Biochemist: A phenylalanine sits among the mostly polar strand residues of this site on the target, a lipocalin-like domain-containing protein from the FCB group.

The target sequence is: MGHRNNKTHIIAALMAMTLALTAGACGELDRNNLVDPVVSGGLTLRDQLLGSWSRADDEKNEIYTFTADGRIELRDFTSPAGGTIDRNATFPTTRVRVLAGTYTLVGNLLTIFFTQAQSNDPDDTVQVPSAQKVVEISIRRATLTFKESDGTRFYTSL

The starting minibinder is: MTDEERALAAAERLFRRAAREYGAEFALEEIRQVDPDTFTFRFRSPEFVINVAINVAQLERLEQ

Predicted complex (target, then binder):
């Protein structure tokens, strides 16, 4: 429990996941609870969106985190040497890019606007995307779906 | 505040999370303005480097 390796993984994951899990866990429990005085189905899509959502397949390894104050982070993980990605490793084993900004949700249309970018790779000249990203979303149980013009992406709740 | 100062303040907020994540003390090594709206910052520790980019025009649009 007190080993440095365990502490390092917990701090990195818990810092981002604690913020997201606290909002998501609080929202998940409270929003899914049928004793909610507003409405039994009173969880909005926005409330369901809060927290962290993971995708790890052959093309992408990334985590979206949505917070109640309208902020978003996208963590993108790559392996510069190739092979299996270890999300808990540092550079050069794993390159982590973080995009940060804001989001709004109108109906099921999610608009993402990044203002900041970060990389742990010394040679990575990160850039902030200039265009907004607009995507139609849906949430079913533990799955967040992004419907984009070039395909549908699936994220699992963390 | 100048654009550089606004960008630095934003970079320091984002960077604070990274510093805790890596458990390291970083020093700001370099500030560059790579285009009219974008500042980049290089933070260095003995073991790690964190590069940050801030778009001040996009930040100002949000703050209004």
């Amino acid at each position: 429990m007190g080993h440095r390796n365990n502490k390092t993984h917990i701090i990195a994951a818990l810092m981002a996941m604690t913020l997201a899990l606290t909002a998501g866990a609080c929202g998940e429990l409270d929003r899914n609870n049928l004793v909610d005085p507003v409405v039994s189905g009173g969880l909005t899509l926005r409330d369901q969106l809060l927290g962290s959502w993971s995708r790890a397949d052959d093309e992408k390894n990334e985590i979206y985190t949505f917070t109640a104050d309208g902020r978003i982070e996208l963590r993108d993980f790559t392996s510069p040497a190739g092979g299996t990605i270890d999300r808990n490793a540092t550079f050069p084993t794993t390159r982590v890019r973080v995009l940060a900004g804001t989001y709004t949700l109108v109906g099921n249309l999610l608009t993402i606007f990044f203002t900041q970018a970060q990389s742990n790779d010394p040679d990575d000249t990160v850039q902030v995307p200039s265009a907004q990203k607009v995507v139609e979303i849906s949430i079913r149980r533990a799955t967040l779906t992004f419907k984009e013009s070039d395909g549908t992406r699936f994220y699992t709740s963390l | 505040m100048t654009d550089e100062e606004r960008a630095l303040a934003a970079a320091e907020r984002l960077f604070r999370r990274a510093a805790r994540e890596y458990g390291a003390e970083f020093a700001l090594e370099e500030i560059r303005q790579v285009d009219p709206d974008t500042f980049t910052f290089r933070f260095r520790s003995p073991e790690f480097v964190i590069n940050v980019a801030i778009n001040v025009a996009q930040l100002e649009r949000l703050e209004q």

How do they meet?

Structural biologist: Both the complexes and the binding outcomes are computed, not measured. The binder's third strand pairs its backbone with target T115, A117 and S119. Its first helix reaches target E73 and R75, and its second covers that phenylalanine, F113. The binder has 64 residues, and every target residue we discuss is numbered above that.

Biochemist: The first trial puts I50Y and A53F in the third strand. I50 lies against target Q118 and N120, while A53 pairs with A117 and touches V126. What happens?

Structural biologist: By the model, binding is far less likely, and no reliable complex emerges. Two aromatic rings may crowd the paired strands.

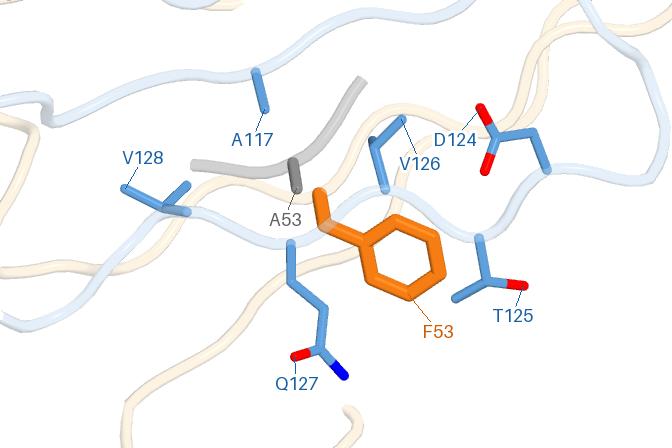
Binder A53F overlaid on the earlier pose near target A117 and V126, with the old side chain gray, the new orange and target residues blue. These views use one predicted model apiece and draw its polar contacts as dashes; the text follows the consensus of the predictions, so the two can differ.

Biochemist: What about A18R in the first helix, where alanine grazes Q118, with F48Y in the third strand, against T90?

Structural biologist: That variant is far less likely to bind. Its placement is uncertain, so I can only suggest that arginine is too large for the alanine's space.

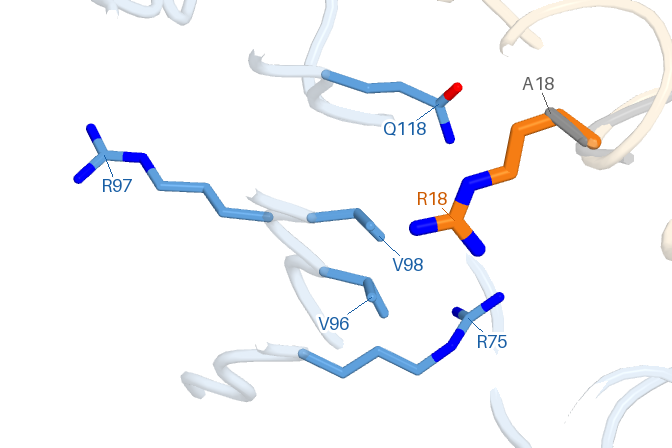
Binder A18R overlaid on the earlier pose near target R75, V98 and Q118.

Biochemist: And A10S, at a light first-helix contact with Q116, together with A53Y beside V126?

Structural biologist: The predicted chance of binding falls steeply, with no dependable pose. A ring at position 53 is again a suspect.

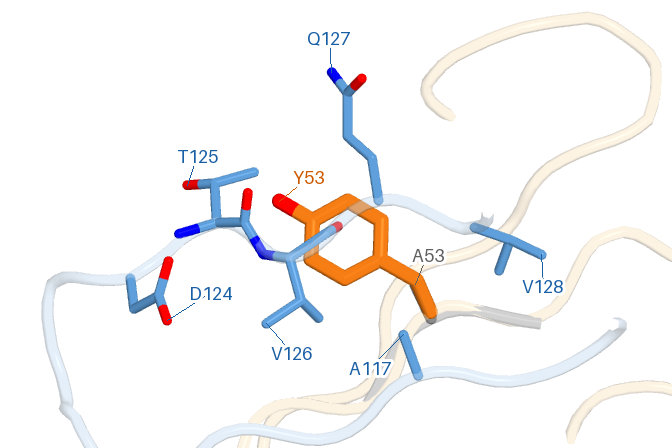
Binder A53Y overlaid on the earlier pose near target A117, V126 and V128.

Biochemist: How do I50P and A53I fare, at the strand contacts with Q118, N120 and V126?

Structural biologist: They make binding far less likely, and the model cannot place the binder. Proline lacks a backbone amide hydrogen and may distort the strand, while isoleucine adds bulk.

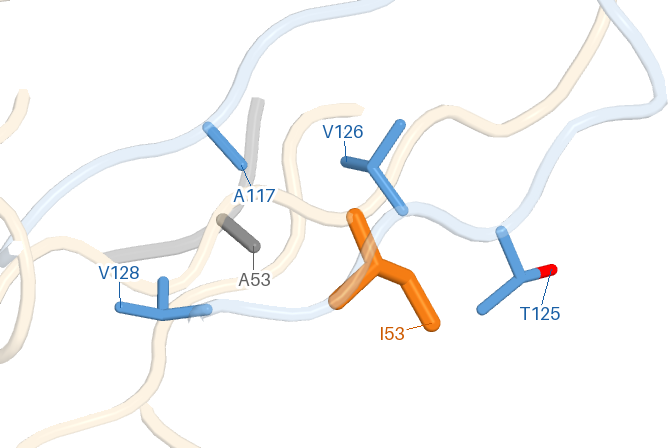
Binder A53I overlaid on the earlier pose near target A117 and V126.

Biochemist: Q58N and R61L are in the second helix. Both original residues touch F113, and Q58 also meets T115 and hydrogen-bonds to the backbone of F114 and P129.

Structural biologist: This pair is less likely to bind, by the model. Both replacements still touch F113, but N58 lacks those hydrogen bonds, and binder Y22 and F48 leave T90. The lost bonds may contribute, though neither mutation is isolated.

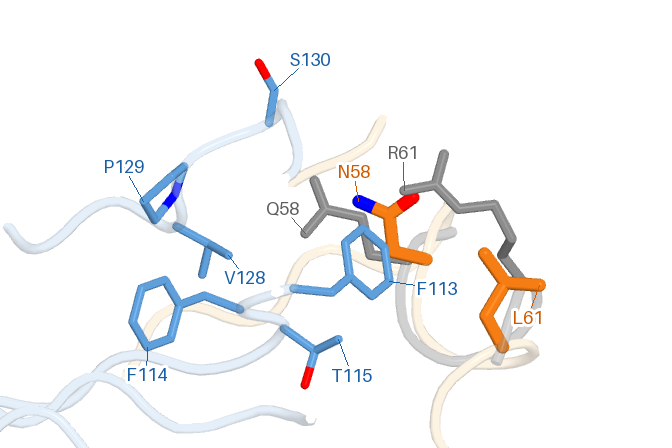
Binder Q58N and R61L beside target F113, F114 and P129.

Biochemist: In the first helix, R17 forms a salt bridge with E73. What does R17P do alongside A53I, next to V126?

Structural biologist: Binding becomes far less likely, with no trustworthy pose. Proline removes the charge and probably disrupts the helix, but A53I could also be responsible.

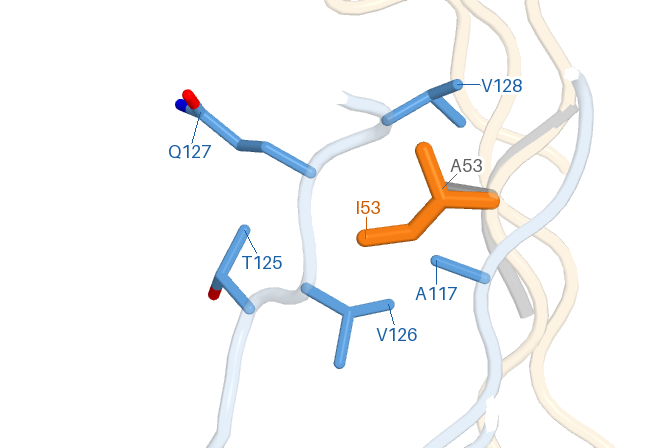
Binder A53I overlaid on the earlier pose near target V126, Q127 and V128.

Biochemist: F48Q and V49N change strand residues that rest on T90 and P122, respectively. What follows?

Structural biologist: The model finds binding much less likely and settles on no clear arrangement. Polar amides may be poor substitutes for nonpolar contacts with these target loops.

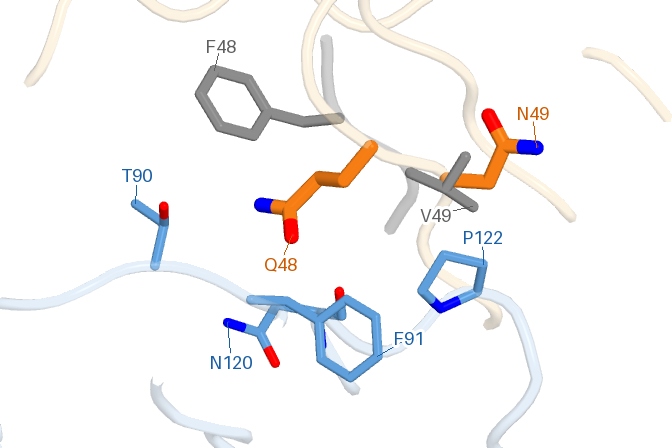
Binder F48Q and V49N overlaid on the earlier pose near target T90 and P122.

Biochemist: Take I50L, beside Q118 and N120, with L62R, where the second helix covers T102, F113 and T115.

Structural biologist: That design is far less likely to bind, and its contacts are uncertain. A long, charged arginine may fit that patch poorly.

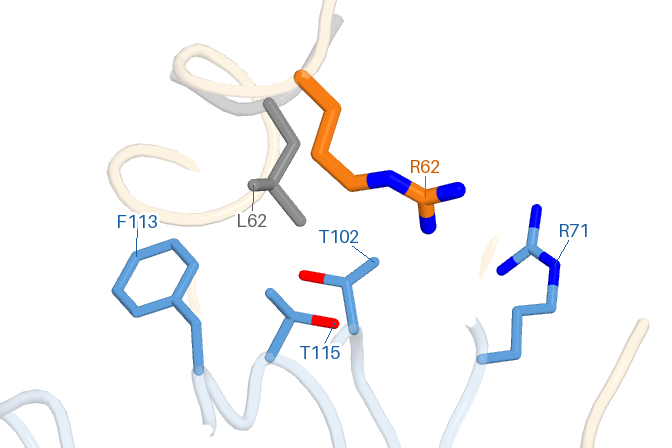
Binder L62R near target R71, T102, F113 and T115.

Biochemist: What if the same I50L accompanies Q58N, at the glutamine that bonds to F114 and P129?

Structural biologist: Binding is about as likely as before, so the start remains the best design so far. L50 only brushes its neighbors, and N58 keeps both hydrogen bonds here. Asparagine can evidently reach, which shifts suspicion toward R61L in the earlier pairing. Tolerance of L50 similarly points toward L62R.

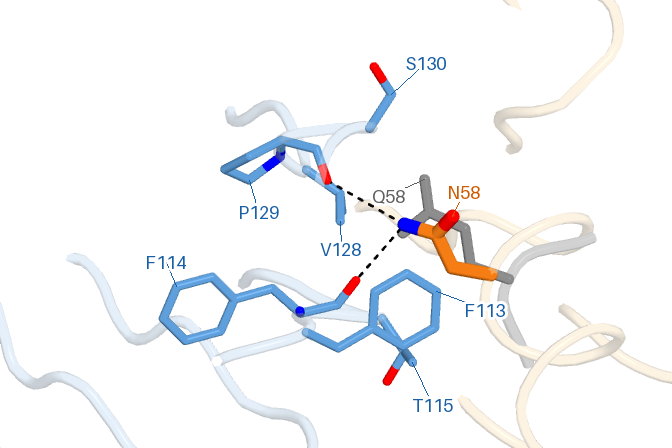
Binder Q58N beside target F114, T115 and P129.

Biochemist: Next come F15I in the first helix and V52I in the third strand. F15 grazes Q118, and V52 sits against it.

Structural biologist: The model rates this more likely to bind, and both mutations carry forward. I15 has no steady target contact, and I52 only skims A117, Q118 and V126. Binder L14 moves from Q118 to Q116, and Y22 from T90 to P92. These contacts don't explain the gain; packing within the binder might.

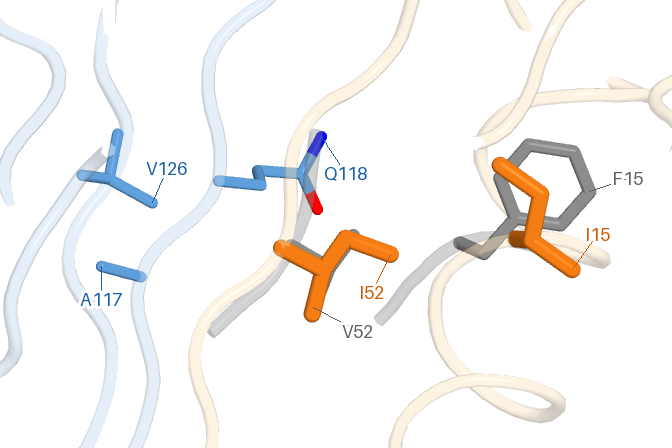
Binder V52I and F15I with target A117, Q118 and V126.

Biochemist: On that background, L14 touches Q116 and I50 touches N120. What about L14F with I50R?

Structural biologist: Predicted binding is far less likely. F14 spreads across A100, Q116 and Q118, and R50 still meets N120, but binder Y22 loses P92 and its hydrogen bond to N120. Perhaps the larger side chains displace that tyrosine.

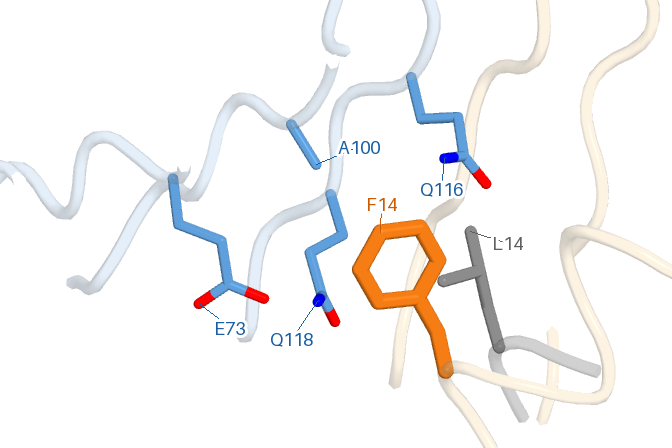
Binder L14F beside target A100, Q116 and Q118.

Biochemist: And N51T with Q58V? N51 pairs with S119 and hydrogen-bonds to the backbone of D121, P122 and D124, while Q58 rests on F113 and T115.

Structural biologist: They leave the design far less likely to bind, without a credible pose. Threonine probably cannot reproduce the amide's bonds to that loop, although valine may contribute too.

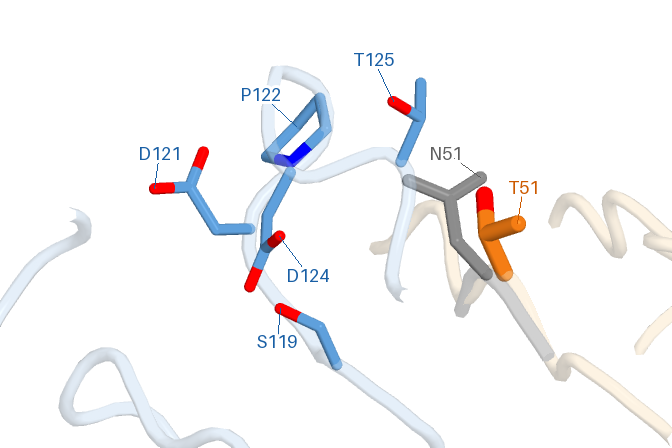
Binder N51T overlaid on the earlier pose near target S119, D121, P122 and D124.

Biochemist: In the second helix, R61 lies on F113, and L62 on T102 and T115. What do R61Q and L62Q give?

Structural biologist: A design more likely to bind, by the model, which becomes the best design so far. The glutamines keep those contacts, Q62 adds a hydrogen bond to T115, and binder L59 settles against T115 as well. An amide plausibly suits this threonine patch because it can both pack and bond.

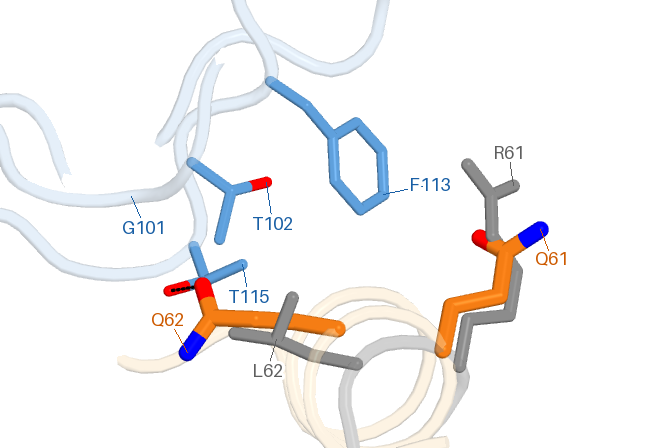
Binder R61Q and L62Q beside target T102, F113 and T115.

Biochemist: N51S changes the asparagine holding the D121 to D124 loop, and I52V restores valine where isoleucine skims A117, Q118 and V126. How does that compare?

Structural biologist: Binding is far less likely, and the modeled placement is unreliable. Since valine allows a pose in the starting design, losing the asparagine is the likelier cause.

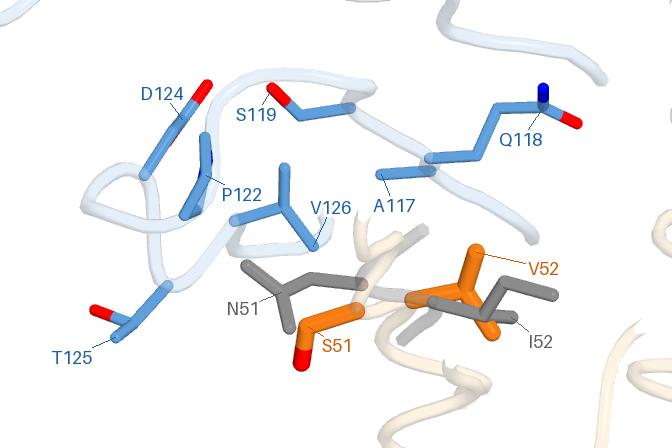
Binder N51S and I52V overlaid on the earlier pose near target Q118, S119 and D124.

Biochemist: Consider E21Y with Q58L. E21, in the first helix, now touches F91. Q58 meets F113 and T115 and bonds to F114 and P129.

Structural biologist: The modeled likelihood of binding drops sharply. Y21 reaches F91 and P92, but L58 retains only T115, and binder Q61 leaves F113. Leucine's side chain cannot form hydrogen bonds, which may loosen the second helix.

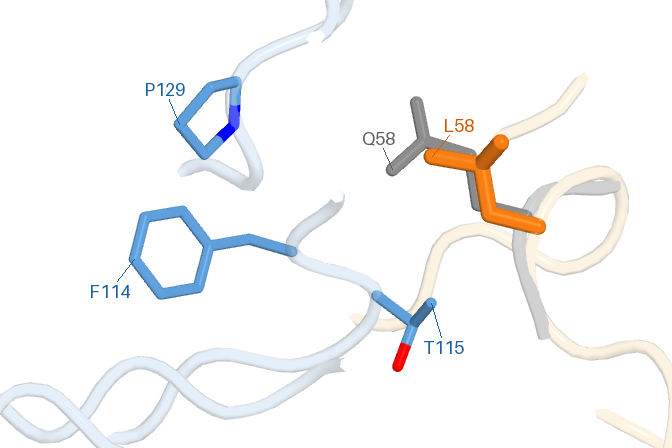
Binder Q58L near target F114, T115 and P129, with the old binder overlaid on the new pose.

Biochemist: What about F48H and Q61R? F48 currently has no stable target contact, and Q61 lies against F113.

Structural biologist: Together they make binding more likely in the model, and both are kept. H48 contacts T90 and R61 stays on F113, though binder Y22 packs less against N120. The smaller, more polar ring may suit threonine, but the restored arginine could also help.

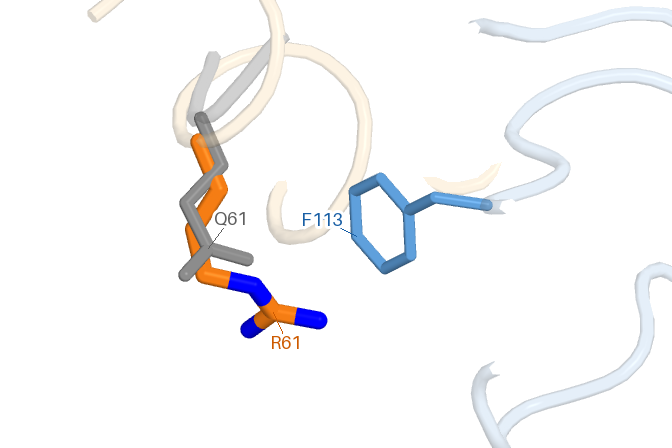
Binder Q61R beside target F113.

Biochemist: And L14E with I50M, where L14 touches Q116, and I50 touches Q118 and N120?

Structural biologist: That is less likely to bind than the best design so far. E14 hydrogen-bonds to Q116 and Q118, M50 adds S119, and the pose shifts. The new bonds may not repay the cost of stripping water from glutamate.

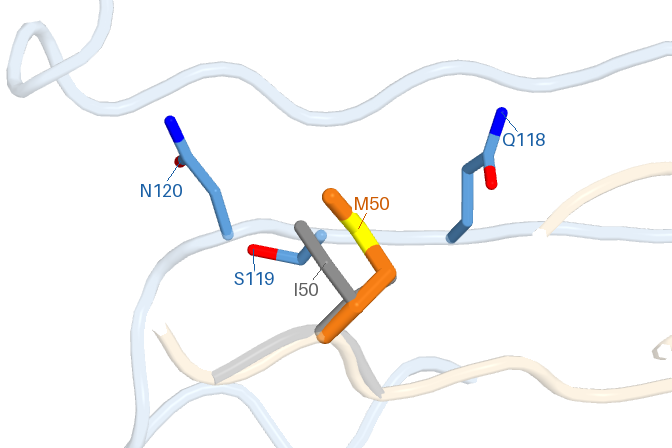
Binder I50M near target Q118, S119 and N120, with the old binder overlaid on the new pose.

Biochemist: Which design is best overall?

Structural biologist: The one carrying F15I, F48H, V52I and L62Q, with R61 restored. By the model, it is far more likely to bind than the start, and its interface is confidently predicted.

Its sequence is: MTDEERALAAAERLIRRAAREYGAEFALEEIRQVDPDTFTFRFRSPEHVINIAINVAQLERQEQ

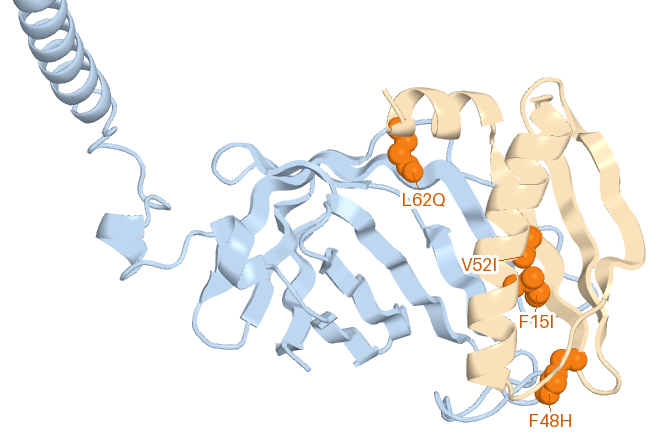
The final complex, with the target pale blue, the binder pale orange and side chains that differ from the start as orange spheres.

Biochemist: So what does this target want from a binder?

Structural biologist: The predictions favor a strand paired along target T115 to S119, with asparagine at binder position 51 to bond to the adjoining loop, a small alanine at 53, and isoleucine or leucine at 50. In the second helix, they favor an amide at 58 for the backbone of F114 and P129, arginine or glutamine at 61 over F113, and glutamine at 62 against T115. Binder H48 and V49 cover T90 and P122, Y22 bonds to N120, and R17 and E21 complement the charges of E73 and R75.

They disfavor bulk at 53, proline in the first helix or pairing strand, arginine at 18, 50 or 62, and loss of the amides at 51 and 58. Because the mutations come in pairs, each preference at a single position remains an inference.